Side-chain replacements in a nanobody against a DUF4015 domain-containing protein

The target was a DUF4015 domain-containing protein from a marine sediment metagenome.

Target sequence: MNSPDWYSPDSIDYSSSQIIWLMPHLQDIKTGFWPPRHSEVGYSGSSKGRVINKEAKFTKPCIVAAELEVKIEKQGLDGILLEYIYSNPQNYYENVQHVANALRVPTDEIFQRMRKTLERMTQ

Starting nanobody, numbered sequentially rather than by an antibody scheme: QVQLVESGGGLVQAGGSLKVSCAASGRTVSDLLMAWFRQAPGKEREFVSGISFGGSTNYADSVKGRFTISRDNTKNTVSLQMDSLKPEDTAVYYCAADGLHPVPGTSASAYEYWGQGTQVTVSS

A model of the two together, with the target as the first chain:
């Protein structure tokens, strides 16, 4: 069984993998909604009535979102590209190709640009 | 800097099973996209299987249903369980890694770090 990648709000220290994991969820996290622990069959499907959030649990996701947004804004255009590229893992390679075409560079150059951007964001 | 070391290769009869493992150092495997590639003599390196940060897996059609990729964060390893081996699976198997991609890429150019390879030989 492959364990899905999931992070609790308290475990976020903004490693590259955590930033990448957060990006598709950013809009939901901004409203205080943290992704459920797992999308395993059965477990994810039984989340009806799961709203057990206390006000304190709601606050931590918003703090994570705000901190991540500050990190993105500090990157300027590279932050915009990163948000676009990592918005949906299923479209990742298509998004990279689209950016490469728009900037008229090879995809390897986009990969290197994103590596540098993520490295700066983990500082 | 990431270093990858493969192990577990060897000689096995057709229909048999073998497990190859890749130990990573320098970074945790939970921060890396990991993949297996293989290269038979006279052929180009080809994608075998990959595992993402989130544990999503991908397999080449030629190995789907026979090979299983897995990750062990406590040992900092990624393994490839190879069942129902065929002579056509004979190759040097390479571990590859990257810290950028959320899903496994099938092109070798998508991966920054590579191991030295381990030989798998399937006798008929």
């Amino acid at each position: 069984m492959n364990s899905p990648d999931w992070y609790s709000p308290d475990s976020i220290d903004y490693s590259s993998s955590q930033i990448i994991w957060l990006m598709p969820h950013l809009q939901d996290i901004k409203t205080g909604f943290w992704p459920p622990r797992h999308s395993e069959v059965g477990y994810s499907g039984s989340s009806k009535g799961r709203v057990i959030n206390k006000e304190a649990k709601f606050t931590k996701p918003c703090i994570v979102a705000a901190e991540l947004e500050v990190k993105i804004e500090k990157q300027g255009l590279d932050g915009i590209l990163l948000e676009y590229i990592y918005s949906n893992p299923q479209n990742y390679y298509e998004n990279v190709q689209h950016v490469a075409n728009a900037l008229r560079v090879p995809t390897d150059e986009i990969f290197q640009r994103m590596r540098k951007t993520l490295e700066r964001m983990t500082q | 800097q990431v270093q990858l070391v493969e192990s577990g290769g060897g000689l096995v009869q057709a229909g048999g099973s073998l497990k190859v493992s890749c130990a990573a150092s320098g970074r945790t495997v939970s921060d890396l996209l990991m993949a297996w590639f293989r290269q038979a003599p006279g052929k180009e390196r080809e994608f075998v299987s990959g595992i993402s940060f989130g544990g999503s897996t991908n397999y080449a059609d030629s190995v789907k249903g026979r090979f299983t990729i897995s990750r062990d964060n406590t040992k900092n390893t990624v393994s490839l369980q190879m069942d129902s081996l065929k002579p056509e699976d004979t190759a040097v198997y390479y571990c590859a890694a990257d810290g950028l991609h959320p899903v496994p890429g099938t092109s070798a150019s998508a991966y920054e770090y590579w191991g030295q390879g381990t030989q798998v030989t399937v006798s008929s």

All structures were computer models, and every effect on binding was predicted from them rather than measured.

Design 1. The nanobody received valine in place of Pro104, a CDR3 residue that only grazed the target's Tyr93. Predicted binding was essentially unchanged, and the starting sequence remained the current lead. Valine made the same marginal contact, while the binder's Thr57 and Pro102 lost their packing against target Asn2 and Pro89, respectively. The proline ring at 104 appeared dispensable.

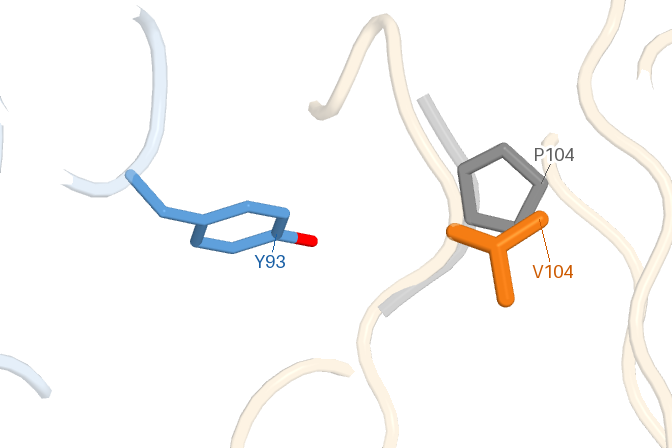
Valine in place of Pro104 near target Tyr93, with the old side chain in gray, the new one in orange and the target in blue. The close-ups each come from a single predicted structure, whose polar contacts are dashed; some don't hold up in repeat predictions, and the text doesn't count them.

Design 2. Tryptophan was put in place of Gly105, whose backbone in CDR3 formed a hydrogen bond to the target's Tyr93. The replacement was predicted to weaken binding. No reliable bound arrangement emerged, so its contacts were unknown. The loop may have lacked room for an indole ring, or needed the backbone freedom of glycine.

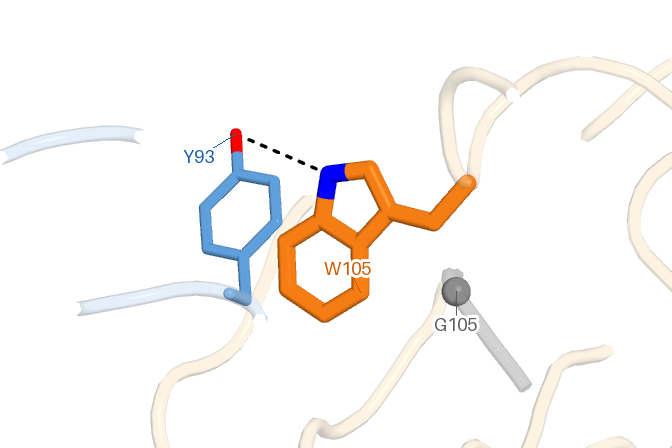
Tryptophan in place of Gly105, with target Tyr93.

Design 3. In CDR2, isoleucine stood in place of Phe53, which had rested against the target's Ser17 and Ile20. Predicted binding was reduced, and the nanobody could not be positioned with confidence. Since both side chains are hydrophobic, the reach and flat face of the ring probably mattered.

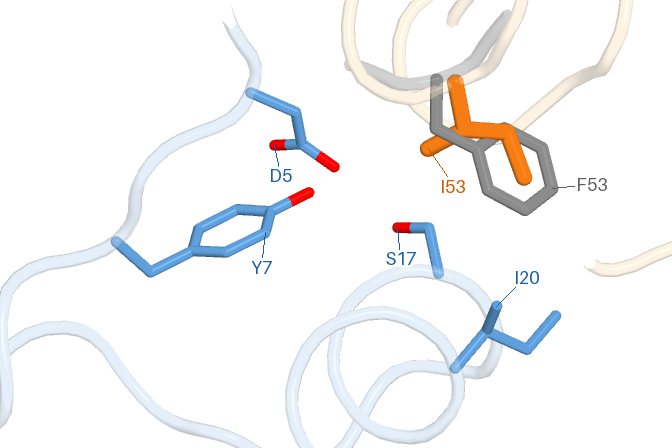
Isoleucine in place of Phe53, overlaid on the earlier design's pose, with target Asp5, Tyr7, Ser17 and Ile20.

Design 4. CDR3 took asparagine in place of Gly99 and methionine in place of Pro102. The glycine had skimmed the target's Ser16 and Ile20, and the proline had nestled among its Tyr86, Pro89 and Tyr92. Together the replacements were predicted to weaken binding. The modelled complex was too uncertain to interpret. Losing the fit of a proline ring against tyrosines was a plausible cause, but either replacement could have been responsible.

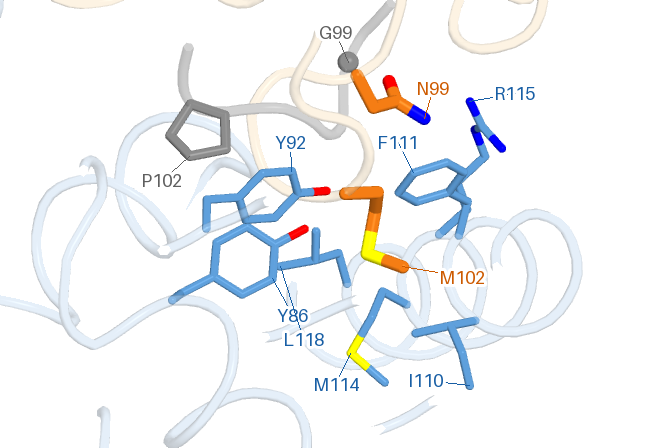
Asparagine in place of Gly99 and methionine in place of Pro102, overlaid on the earlier pose, with target residues including Tyr86, Tyr92 and Arg115.

Design 5. Threonine in place of Gly99 was combined with lysine in place of Leu100. Whereas the glycine made little contact, the leucine had lain against the target's Phe111, Met114 and Arg115, with its backbone hydrogen-bonded to Tyr86. Predicted binding fell, and no dependable pose was found. A positive charge would be expected to suit a hydrophobic patch beside an arginine poorly, although the lysine was not tested alone.

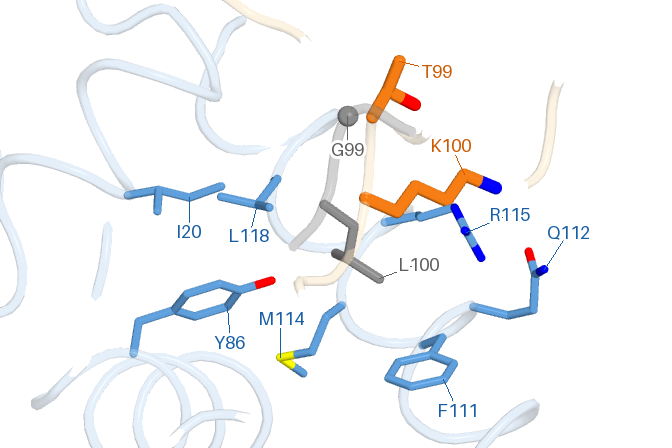
Threonine in place of Gly99 and lysine in place of Leu100, overlaid on the earlier pose, with target residues including Phe111, Met114 and Arg115.

Design 6. This design carried tyrosine in place of Pro102 and serine in place of Pro104. The first proline had contacted the target's Tyr86, Pro89 and Tyr92, and the second had brushed its Tyr93. The pair was predicted to weaken binding and left the binding geometry unresolved. Removing both prolines may have loosened the loop, or the tyrosine may have crowded its site.

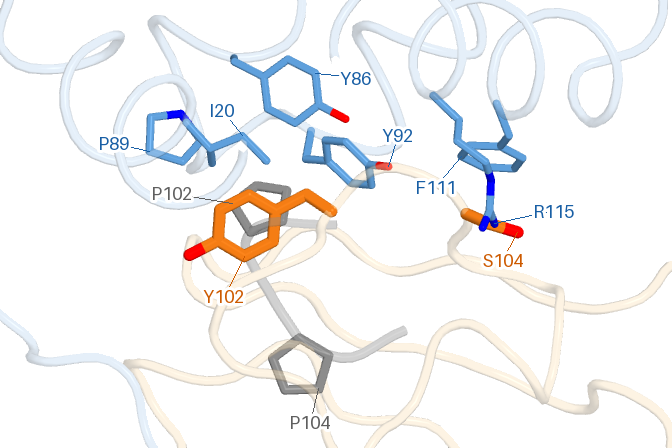
Tyrosine in place of Pro102 and serine in place of Pro104, with target residues including Tyr86, Pro89 and Tyr92.

Design 7. Isoleucine was introduced in place of Leu100, the residue lying on the target's helical Phe111, Met114 and Arg115. Predicted binding was improved, and this design became the current lead. Ile100 kept the backbone hydrogen bond to target Tyr86 and the contacts with Phe111 and Arg115, but exchanged Met114 for Leu118. Elsewhere, framework Arg71 gained a hydrogen bond to target Ser3, and the binder's Thr57 parted from Asn2. Branching nearer the backbone may have fitted the helix surface better while preserving hydrophobic character.

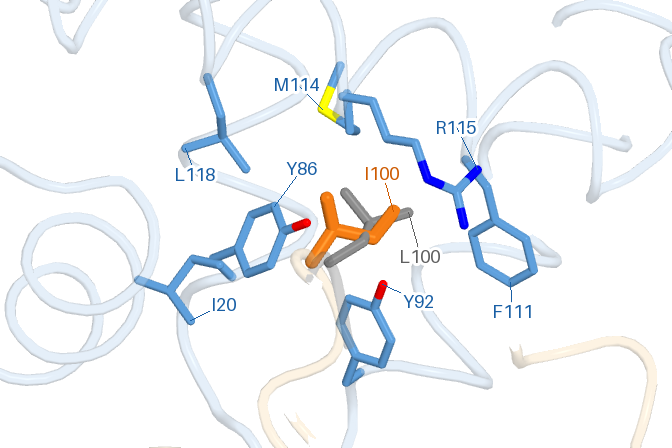
Isoleucine in place of Leu100, with target residues including Tyr86, Phe111, Met114, Arg115 and Leu118.

Design 8. The current lead received leucine in place of Ala110, a CDR3 residue that scarcely reached the target's Tyr93. This was predicted to strengthen binding and was carried forward with Ile100. Leu110 settled against both Tyr93 and Phe111 of the target, suggesting that the longer side chain covered aromatic surface beyond the reach of a methyl group. The backbone of the binder's Gly55 also gained a hydrogen bond to target Asn2, while the bond from Arg71 to target Ser3 disappeared.

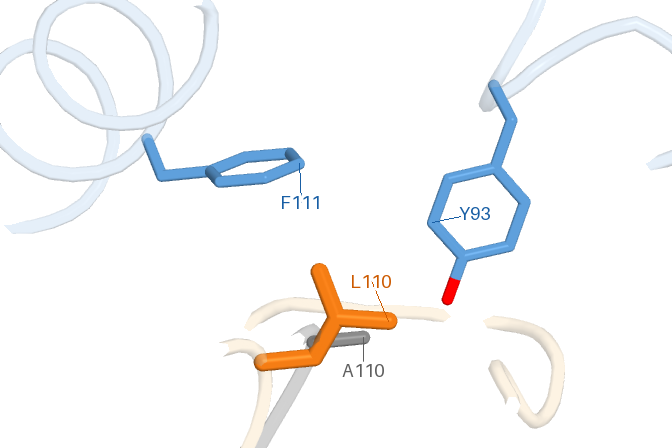
Leucine in place of Ala110, with target Tyr93 and Phe111.

Design 9. Glutamine was tried in place of Pro102, which in the current lead sat against the target's Ile20, Tyr86 and Tyr92. Predicted binding was greatly reduced. There was no trustworthy pose to inspect, but this single replacement showed that position 102 was itself sensitive. Proline probably supplied both a compact nonpolar surface and a backbone constraint, neither of which glutamine offers.

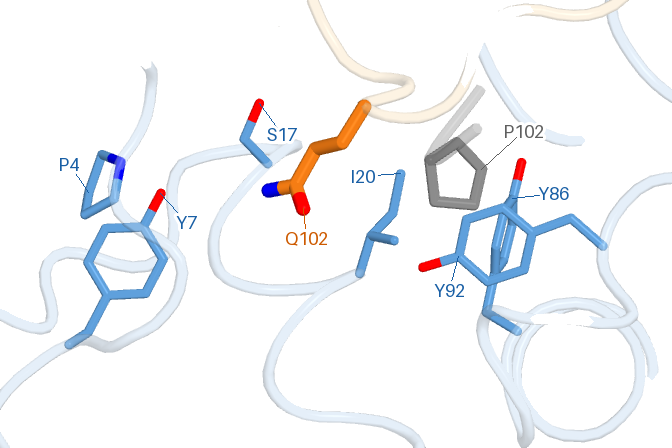
Glutamine in place of Pro102, with target residues including Ile20, Tyr86 and Tyr92.

Design 10. Isoleucine in place of Pro102 was paired with phenylalanine in place of Leu110. The proline had touched the target's Ile20, Tyr86 and Tyr92, and the leucine its Tyr93 and Phe111. The combination was predicted to weaken binding severely, and the complex could not be modelled reliably. Hydrophobicity alone may not have substituted for proline's shape, though the larger residue at 110 could also have contributed.

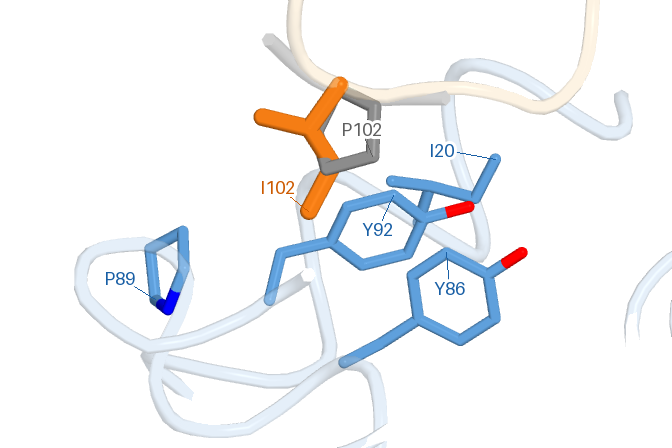
Isoleucine in place of Pro102, with target Ile20, Tyr86, Pro89 and Tyr92.

Design 11. CDR3 received phenylalanine in place of Gly99 and proline in place of Ala108. The glycine had lain at the fringe of the target's Ser16 and Ile20, and the alanine had no consistent partner. Predicted binding improved, and both replacements entered the current lead. Phe99 pressed against target Arg115 and Glu119, whereas Pro108 made no lasting contact. The binder's Arg27 gained a hydrogen bond to target Ser16, and its Ile100 gained a backbone hydrogen bond to Tyr92 and packing against Met114. An aromatic face can lie along the flat or aliphatic parts of charged side chains, and proline may have stiffened the loop, but their contributions were not separated.

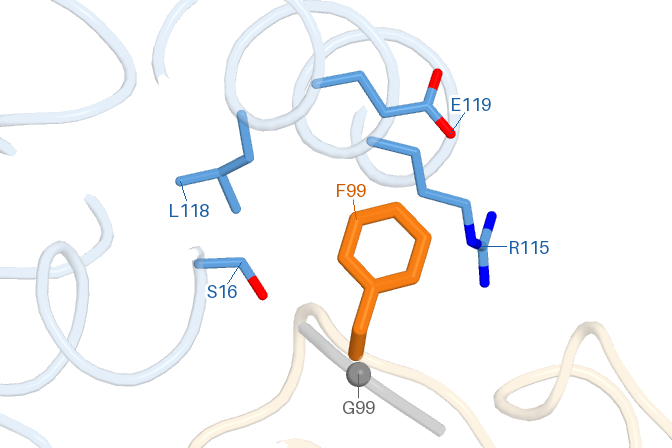
Phenylalanine in place of Gly99, with target Ser16, Arg115, Leu118 and Glu119.

Design 12. Proline was set in place of Phe99, whose ring had covered the target's Arg115 and Glu119. The replacement was predicted to weaken binding. Pro99 made only glancing contact with target Ile20 and Arg115, and the neighbouring Ile100 lost its contact with target Met114. This suggested that the phenylalanine was useful in its own right, although proline may also have distorted the backbone.

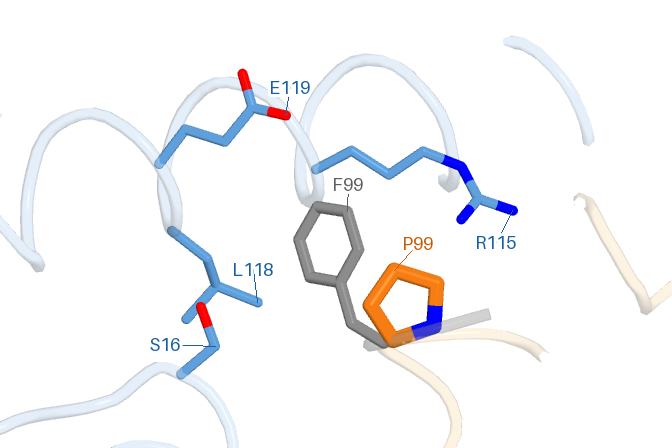
Proline in place of Phe99, with target Ser16, Arg115, Leu118 and Glu119.

Design 13. Leucine in place of Phe99 came with arginine in place of Pro104, altering the contact with target Arg115 and Glu119 and the faint one with Tyr93. Predicted binding dropped sharply. Leu99 only brushed target Ser16 and Ile20, and Arg104 only Asn2 and Tyr93. The binder's Pro102 gained contact with target Pro89, but its Arg27 and Gly105 lost their hydrogen bonds to Ser16 and Tyr93. Loss of the aromatic packing was a likely factor, though the arginine may have added its own cost.

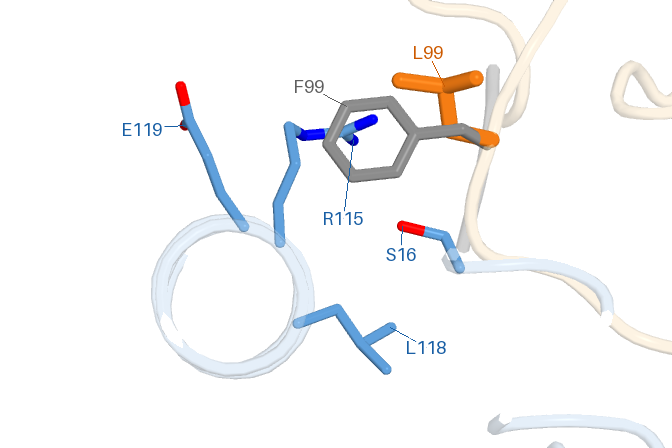
Leucine in place of Phe99, with target Ser16, Arg115, Leu118 and Glu119.

Design 14. Valine in place of Pro104 was tried again, now in the current lead, where the proline still lay at the edge of the target's Tyr93. It was predicted to strengthen binding and was retained. Val104 touched Tyr93 just as lightly, and the backbone hydrogen bond from the binder's Gly105 to that tyrosine was lost, so the contacts did not explain the gain. The contrast with design 1 suggested that the effect depended on the intervening CDR3 replacements.

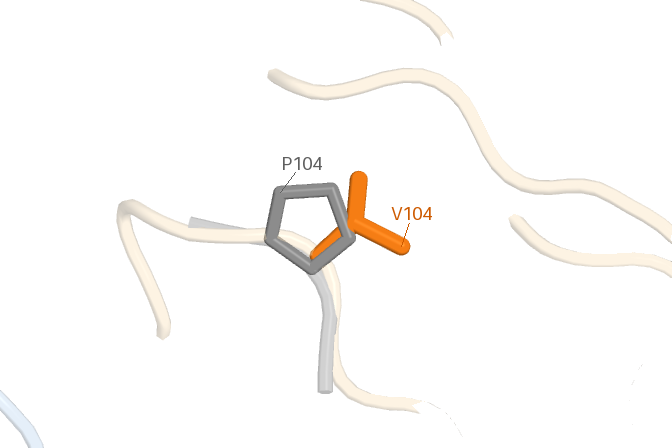
Valine in place of Pro104, with no target residue near enough to be drawn.

Design 15. Tyrosine was put in place of Glu112, a CDR3 residue that leaned on the target's Arg115 and formed a salt bridge with it. Predicted binding was about the same, and the current lead kept its glutamate. Tyr112 preserved the packing without the salt bridge, and the binder's Ile100 lost contact with target Met114. Contact between the ring and the arginine may have offset these losses.

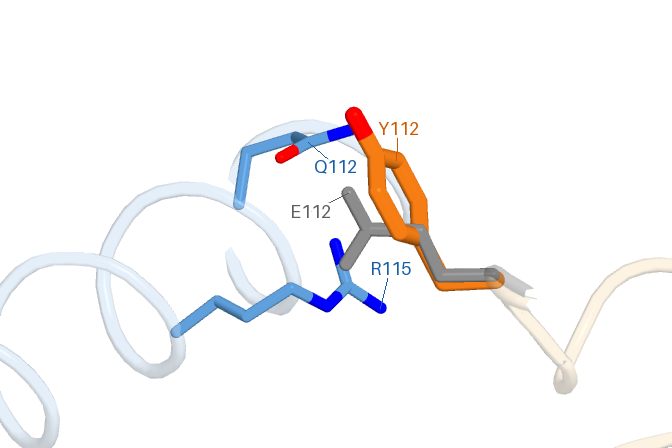
Tyrosine in place of the binder's Glu112, with target Gln112 and Arg115.

Design 16. CDR2 took aspartate in place of Thr57, which by then had no persistent contact with the target. Predicted binding was effectively unchanged, and the replacement was not kept. Asp57 likewise found no steady partner, which probably explained why the added charge was tolerated.

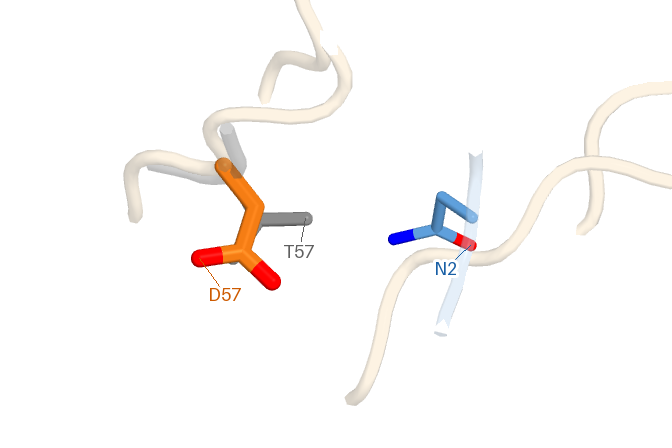
Aspartate in place of Thr57, with target Asn2.

The best design overall was design 14, which carried Phe99, Ile100, Val104, Pro108 and Leu110. Its interface was modelled with confidence, and its predicted binding was greatly improved over the start.

Final sequence: QVQLVESGGGLVQAGGSLKVSCAASGRTVSDLLMAWFRQAPGKEREFVSGISFGGSTNYADSVKGRFTISRDNTKNTVSLQMDSLKPEDTAVYYCAADFIHPVVGTSPSLYEYWGQGTQVTVSS

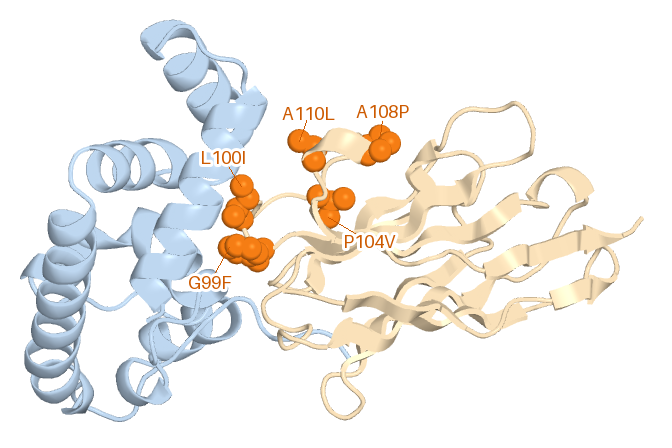
The whole final complex, with the target in pale blue, the nanobody in pale orange and the side chains that differ from the start as orange spheres.

The predictions favored a CDR3 that covered the target's helices with well-fitted nonpolar side chains. That meant an aromatic ring at binder position 99 against target Arg115 and Glu119, and isoleucine at 100 against Phe111, Met114, Arg115 and Leu118. It also meant proline at 102 among target Ile20, Tyr86 and Tyr92, and leucine at 110 against Tyr93 and Phe111. In CDR2, phenylalanine at 53 was preferred to isoleucine over target Ser17 and Ile20. Valine at 104 helped only in the remodelled loop, and proline at 108 was never assessed alone.

Polar contacts surrounded this modelled core. The binder's Asp98 and Glu112 formed salt bridges with target Arg115, although tyrosine served about equally at 112. Binder residues Arg27 and Asp31 hydrogen-bonded to target Ser15 through Ser17, His101 to Tyr92, and the Val103 backbone to Tyr93, but none of these was varied. The predictions argued against replacing the binder's Pro102, giving up the rings at 53 or 99, or putting a bulky residue at 105, and, less certainly, against a positive charge at 100.